The target, a transposase from Caldisphaera or possibly one domain of it: MEKVSEILNSNLEWSDVERFLYYRPYHYHVLIKKTNIGHPKESGYKRSYGEYNGEKYDWRKTLIDGSCAHVREYDTYYIVHRDRVNPDDNLIKHIALDSLKSLPKILPFIIPILLLRYNYKLVKKKRLRRSIK

The starting binder, an antibody Fv: VH: QVQLQQPGAELVKPGASVRLSCKASGYTFTRYNVYWVRQRPGQGLQSIGGINTRNDKTNFNERFKTKATLTVDKSSSIAYLQLNSLTSEDSAVYYCTRNGSVFIEYYEQYWGQGTLVTVSA VL: DIQMTQTTSSLSASLGDRVTISCRASQDIVVLLNWYQQKPDGTVKLLIYYANRLQSGVSSRFSGSGSGTDYSLTIKNLEQEDIATYFCQQDYSNVWTFGGGTKLEIK

Co-folded model of the target and the binder:
């Protein structure tokens, strides 16, 4: 289980969570129970890289300011944080801004996930021709 | 001031149904789930289920999946628990409770005073 | 449903003692565990949320600990007002479940 900075206990829309994360540092992790929020795909999130464990999925959405909301789905809850860049938009920039810069060396613990997750959408473009490296 | 108001008692016959109410005030009703818990005389606390008051999604403890129905009236800020096919085993105090924070950084929980349901011939 | 087990149903202790009440979950509940006090008059009060966070207005004599499947509530410097039944409750799954309770008596 990932380290959680805060647990949100109210009934929310994904826009509420995104607004909450906007006023927090990048990589501030929040937990929200599935009993309090609808499914992210109904709010414009797309499947992305992550550990698949039956029902565990990663969901990502590039936000209006170019940052990325990253949702990791667990059995009964989501863990959500904001990255500077969506890796589906720009993997190299994501690695530079979200992985290397924020490298507290959690790489040794959960490395493949961090390297795959993030690109900041300064250049835009979906994950299309940028393959994961 | 947050309050969850429940009627004090209900007397019902075996085989009948009852609908228990929980009127919320002092907060935005659709912001917090409502959970229902019962306690039989001399026994522990037993969860029945909960409802998301914003999207109406319900979840029930296995024992109550066919016994109980949860609904809400958003315009009146009332949560309802309906119990079907009552037996003496269903005689208990039924509480509604709201879990969650009034503000994101606070954790607060509120309970109704409970409704005593008595099932007797 | 996740089962919550409090193997000690009744506990006797003296005023001023430190007591620990145990709770075990049937699966990892990821510290999403609350502790409640029910006084003899039936009133229920939340003491601890998320395993170790003290609810506002609750005495610092109460503390919680644990992770995974094993959790505990500790009461230090027992007072007469602590006579109650203590329940653990998981908030991990889509539904709540409670432990069977541990009744605390002062001898």
């Amino acid at each position: 289980m990932e380290k959680v900075s805060e647990i949100l206990n109210s009934n929310l829309e994904w826009s509420d969570v995104e607004r909450f994360l906007y006023y927090r540092p990048y990589h501030y992790h929040v937990l929200i129970k599935k009993t309090n929020i609808g499914h992210p795909k109904e709010s414009g999130y797309k499947r992305s890289y992550g550990e698949y464990n039956g029902e565990k999925y990663d969901w990502r959405k590039t936000l209006i300011d170019g940052s990325c909301a990253h949702v990791r789905e667990y059995d009964t809850y989501y863990i959500v944080h904001r990255d500077r860049v969506n890796p589906d938009d720009n993997l190299i920039k994501h690695i530079a801004l979200d992985s290397l810069k924020s490298l507290p060396k959690i790489l040794p613990f959960i490395i493949p996930i961090l390297l795959l997750r993030y690109n900041y959408k300064l250049v835009k473009k979906k994950r299309l021709r940028r393959s994961i490296k | 001031q947050v309050q969850l108001q429940q009627p004090g008692a209900e007397l019902v016959k075996p085989g009948a149904s009852v609908r228990l109410s929980c009127k919320a005030s002092g907060y935005t009703f659709t912001r917090y789930n409502v959970y229902w818990v019962r306690q039989r005389p001399g026994q522990g606390l037993q969860s029945i289920g909960g409802i998301n008051t914003r999207n109406d999604k319900t979840n029930f403890n296995e024992r109550f999946k066919t016994k109980a129905t949860l609904t809400v009236d958003k315009s009146s800020s009332i949560a309802y628990l309906q119990l079907n096919s009552l037996t003496s085993e269903d005689s208990a105090v039924y509480y509604c409770t709201r879990n969650g924070s009034v503000f994101i950084e606070y954790y607060e929980q509120y309970w109704g005073q409970g409704t005593l349901v008595t099932v007797s011939a | 449903d996740i089962q919550m087990t409090q193997t000690t149903s009744s506990l006797s202790a003296s005023l001023g003692d430190r007591v620990t009440i145990s709770c075990r979950a049937s699966q990892d509940i990821v510290v999403l565990l609350n502790w409640y006090q029910q006084k003899p008059d039936g009133t229920v009060k939340l003491l601890i949320y998320y395993a170790n966070r003290l609810q506002s207005g609750v005495s610092s004599r109460f503390s919680g600990s644990g992770s995974g499947t094993d959790y505990s509530l500790t009461i230090k410097n027992l007072e007469q007002e602590d006579i109650a039944t203590y329940f653990c409750q998981q908030d991990y799954s889509n539904v709540w479940t409670f432990g069977g309770g541990t009744k605390l008596e002062i001898k």

Residues are numbered sequentially along each chain. Binder residues are marked HC (heavy chain) or LC (light chain), and unmarked ones are the target's. All structures and binding effects here are computed, not measured.

The site combines the target's N-terminal stretch, M1 to L12, with helical D16 and F20, the segment from K33 to G38, and D75 to Y77. At the start, CDR-H1 and CDR-H2 form hydrogen bonds around N11, while CDR-L3 meets K33, T35, T76 and Y77.

The first step is HC N33E. Judged against the running best, for now the starting design, it is predicted to bind much more weakly. This CDR-H1 asparagine hydrogen-bonds to N11 and the backbone of T35, and with glutamate no reliable pose emerges. A longer, charged side chain that cannot donate hydrogen bonds probably fits poorly here.

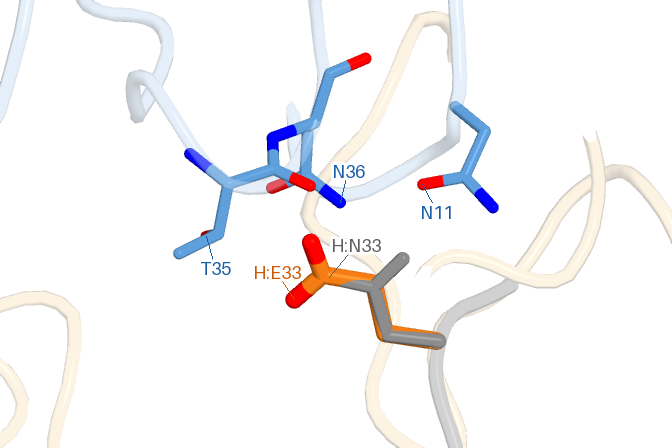
HC N33E overlaid on the earlier pose beside N11, T35 and N36, with the old side chain gray, the new one orange and target residues blue. These views use one predicted model apiece and draw its polar contacts as dashes; some don't hold up in repeat predictions, and the text doesn't count them.

With HC T30Y/G100E and LC S93P, the modelled complex is likely far looser, and its arrangement is uncertain. HC T30 and LC S93 had made backbone hydrogen bonds to N11 and K33, while HC G100, in CDR-H3, grazed N9. Proline restricts the backbone and lacks an amide hydrogen, but any of the swaps could be responsible.

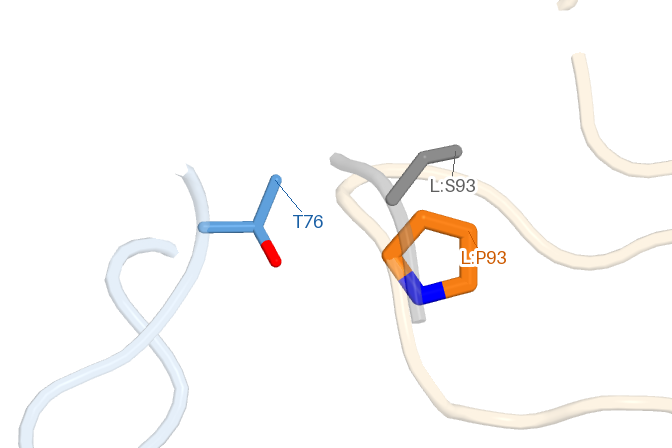
LC S93P beside T76.

Given HC N52I/G100L and LC Q55Y, predicted affinity falls, again without a dependable pose. Isoleucine cannot reproduce the side-chain hydrogen bonding of HC N52, in CDR-H2, to N11 and T35, and leucine adds bulk near N9. LC Q55 had no lasting contact to lose.

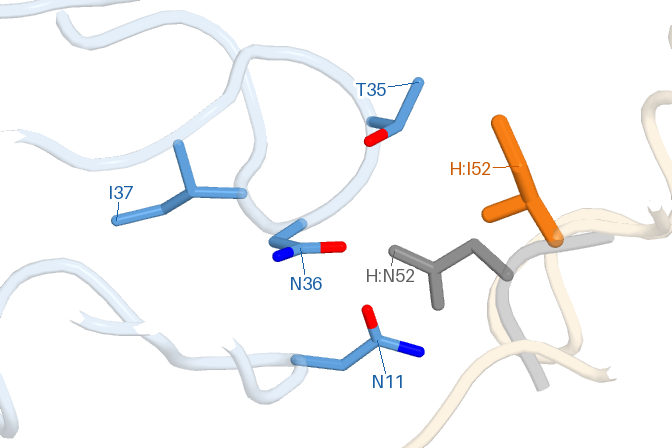
HC N52I with N11, T35, N36 and I37.

HC T30L/N52I/G100Y yields a binder expected to grip less firmly than the running best. HC L30 keeps the backbone bond to N11, HC Y100 adds one to N9, and HC I52 trades hydrogen bonds for packing on T35. Nearby, HC R54 shifts toward T35 and N36, giving up its hold on N11 and its salt bridge to E13. The gains apparently fail to cover the losses.

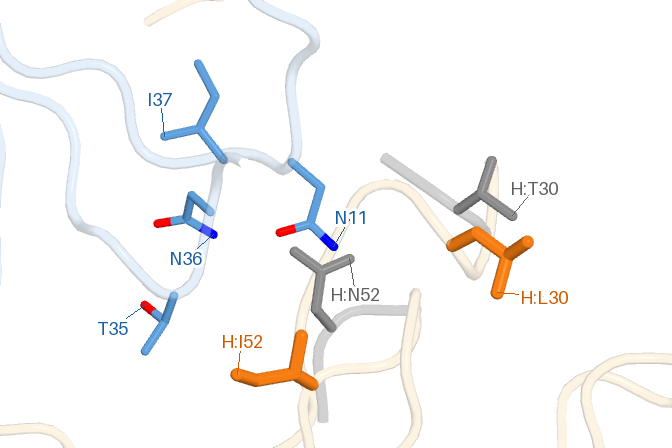
HC N52I and T30L with N11, T35, N36 and I37.

Next, HC R31Y/T53L with LC Y92N sharply diminishes predicted binding and leaves the pose unresolved. HC R31 and HC T53 both hydrogen-bonded to N11, and LC Y92 lay against Y77. Losing the threonine hydroxyl or the aromatic packing could hurt, though the step cannot separate them.

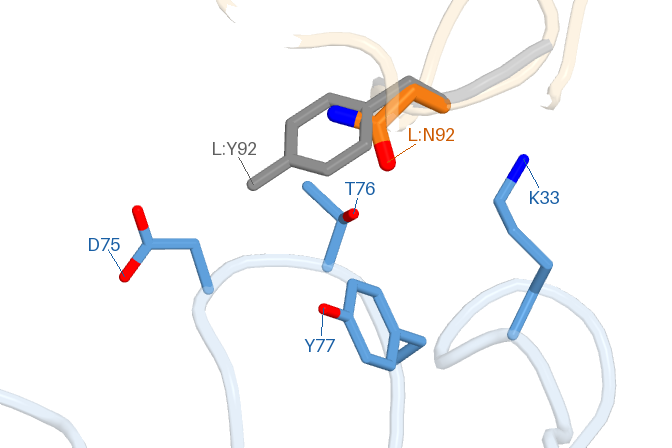
LC Y92N overlaid on the earlier pose, with K33, D75, T76 and Y77.

The complex bearing HC Y32Q is predicted to be tighter. The CDR-H1 tyrosine only brushed N9, S10 and N11, whereas glutamine hydrogen-bonds to S10. A flexible amide seems to suit this polar loop better than a ring does. This becomes the running best.

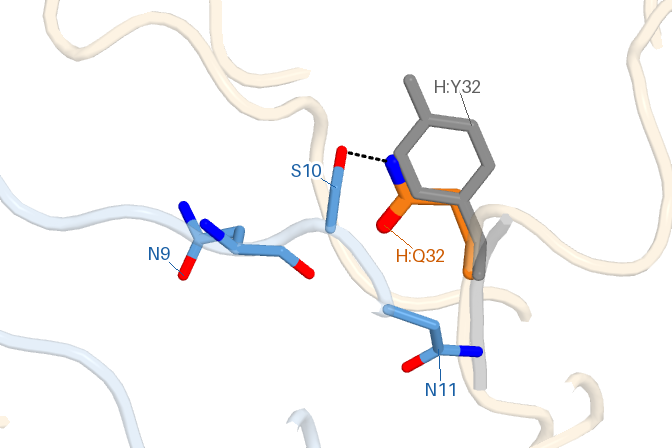
HC Y32Q with N9, S10 and N11.

With HC Y35T/N55D and LC Y92M, computed affinity decreases. Methionine preserves the backbone bond to T76 and the packing on Y77, and neighboring LC residues gain hydrophobic contacts. However, the HC swaps remove faint contacts with T35, I37 and G38, and HC R54 loses its salt bridge to D16. The cost may lie on the HC side.

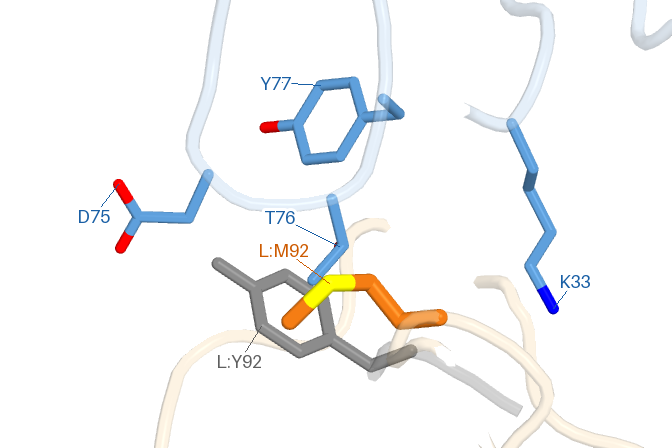
LC Y92M with K33, D75, T76 and Y77.

LC N94D gives a binder modelled to hold the target less firmly. Both side chains rest against T35, so the contacts do not explain the drop. One possibility is that aspartate pays to shed water without gaining a charged partner.

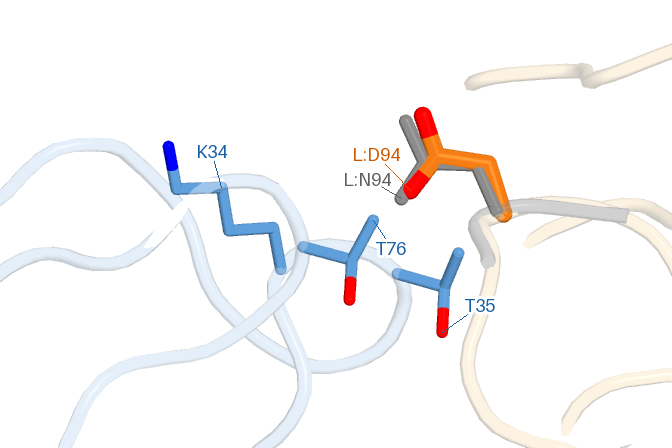
LC N94D with K34, T35 and T76.

Against the running best, HC R31T with LC L32Y/Y92D greatly weakens predicted binding, and no convincing pose is found. Besides shortening HC 31 beside N11, the step enlarges a CDR-L1 residue that skimmed I7 and K33. It also replaces the ring against Y77 with an acid, which nearby D75 might repel.

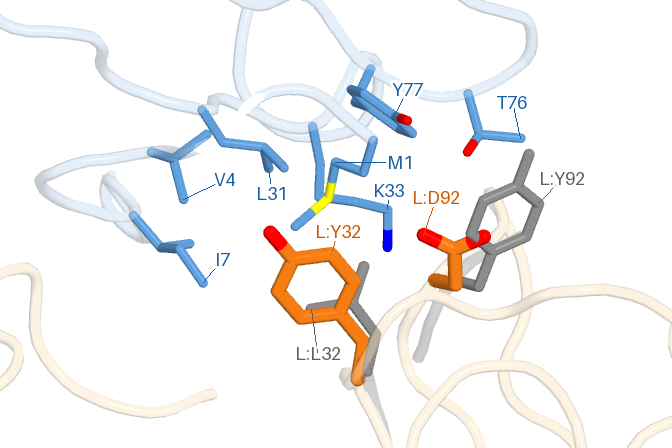
LC L32Y and Y92D overlaid on the earlier pose, with M1, V4, I7, L31, K33, T76 and Y77.

With HC R31K, the modelled complex is about as tight as before. The bond to N11 runs backbone to backbone, so lysine keeps it, although HC N52 stops packing on N11. The running best stays as it is.

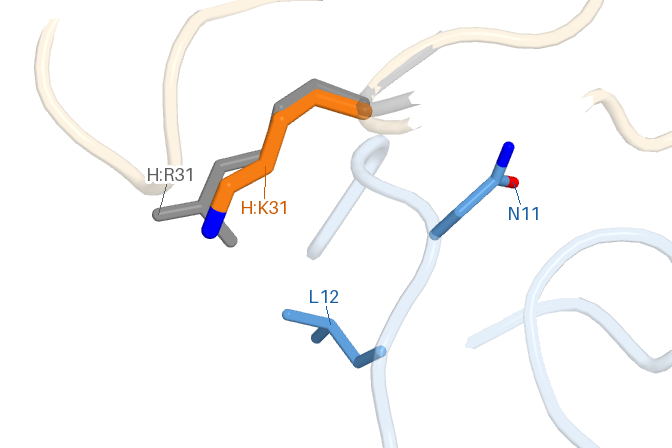
HC R31K with N11 and L12.

Under HC T30K/Q32Y/G100I, affinity is expected to go down. HC K30 retains the backbone bond to N11, and HC I100 only grazes N9, as glycine did. Restoring tyrosine at HC 32 removes the hydrogen bond to S10, the likeliest cause given the earlier gain from glutamine alone.

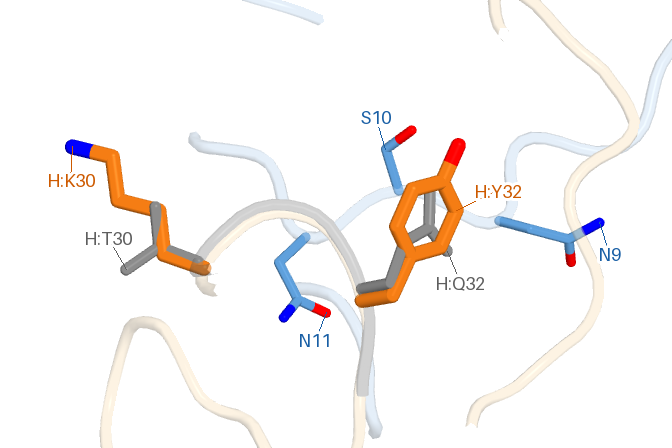
HC Q32Y and T30K with N9, S10 and N11.

LC D91Y produces a binder whose predicted grip is far weaker. The CDR-L3 aspartate holds K33 through a salt bridge and a backbone hydrogen bond. With a bulky, neutral tyrosine the binder finds no clear placement, suggesting that this charge pair is an anchor.

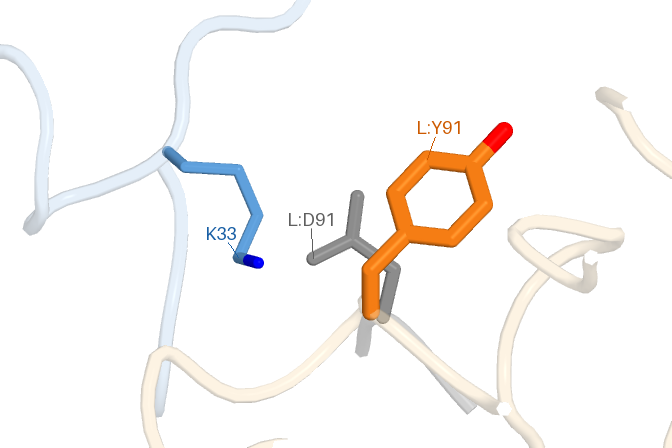
LC D91Y overlaid on the earlier pose beside K33.

Compared with the running best, HC N52S/N55D with LC Y92R improves predicted binding. Arginine keeps the T76 backbone bond and the packing on Y77, and adds a salt bridge to D75. LC V30 and LC L32 also gain packing on Y77 and I7. Meanwhile, HC S52 gives up the bonds to N11 and T35, HC D55 makes no stable contact, and HC R54 loses its bridge to D16. The arginine plausibly outweighs these losses, though it is not tested alone. All three swaps carry forward.

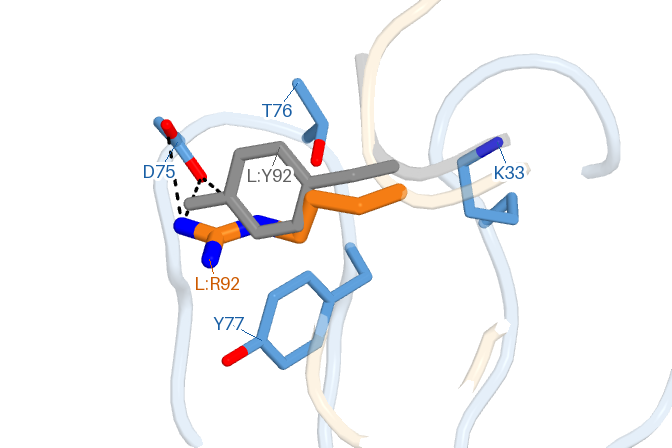
LC Y92R with K33, D75, T76 and Y77.

The complex with HC F29P/R31K and LC V31N is computed to be tighter still. HC K31 keeps its backbone bond to N11 and now forms a salt bridge with D16, while HC P29 and LC N31 make no persistent contact. HC Q32 trades S10 for a backbone bond to N11, HC N33 reaches N36, and HC I104 packs on D16. In exchange, LC L32 leaves I7 and LC R53 loses a bridge to E6. Since HC R31K alone made little difference earlier, its new role may depend on the surrounding swaps, perhaps through a reshaped CDR-H1. This is the new running best.

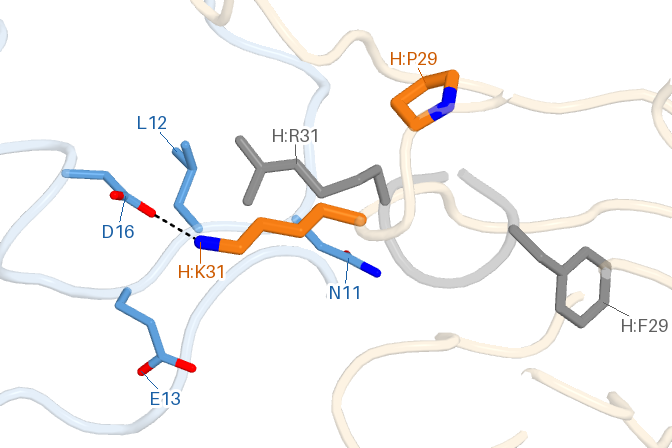
HC R31K and F29P with N11, L12, E13 and D16.

With HC N33D/N99D and LC R53L, predicted affinity drops steeply and the pose becomes unreliable. HC N33 had bonded to N11, T35 and N36, HC N99 lightly touched N9, and LC R53, in CDR-L2, bonded to the backbone of V4 and S5. Every swap removes a hydrogen-bond donor. The acid at HC 33 recalls the first step but cannot be singled out.

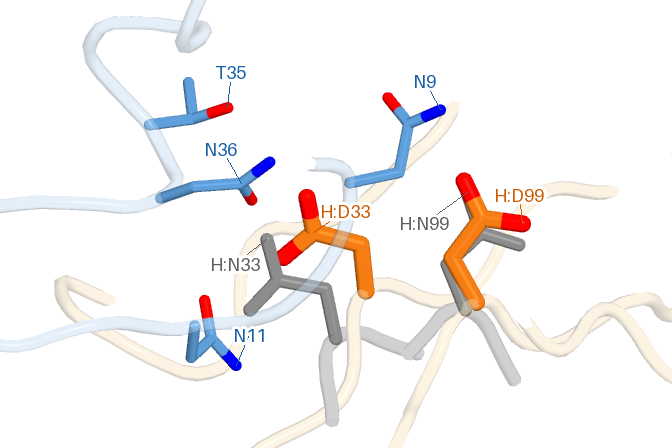
HC N33D and N99D with N9, N11, T35 and N36.

The best design overall carries HC F29P/R31K/Y32Q/N52S/N55D and LC V31N/Y92R. It has a confidently modelled interface and is predicted to bind far better than the start.

Its sequence: VH: QVQLQQPGAELVKPGASVRLSCKASGYTPTKQNVYWVRQRPGQGLQSIGGISTRDDKTNFNERFKTKATLTVDKSSSIAYLQLNSLTSEDSAVYYCTRNGSVFIEYYEQYWGQGTLVTVSA VL: DIQMTQTTSSLSASLGDRVTISCRASQDIVNLLNWYQQKPDGTVKLLIYYANRLQSGVSSRFSGSGSGTDYSLTIKNLEQEDIATYFCQQDRSNVWTFGGGTKLEIK

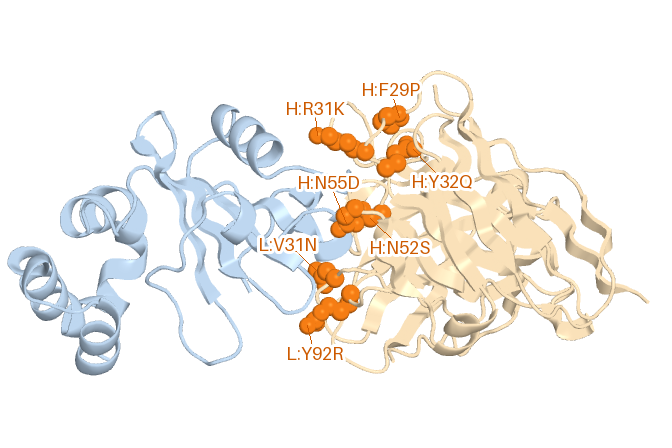
The final complex, with the target pale blue, the binder pale orange and side chains that differ from the start as orange spheres.

For this target, the predictions favor neutral polar side chains around S10, N11 and T35: glutamine at HC 32, asparagine at HC 33 and threonine at HC 53. They also favor complementary charges, with LC D91 facing K33 and, on the evidence of combined swaps, LC R92 facing D75 and HC K31 facing D16. Hydrophobic packing completes the modelled interface, with HC I104 on L12 and F20, HC Y107 and LC Y50 on I7, and LC V30 and LC L32 on Y77.

The predictions argue against acids at HC 33 and LC 94, and against tyrosine at HC 32 or LC 91. Larger residues at HC 100, isoleucine at HC 52 and short polar residues at LC 92 also merit caution, although they fare poorly only in steps that change other positions too.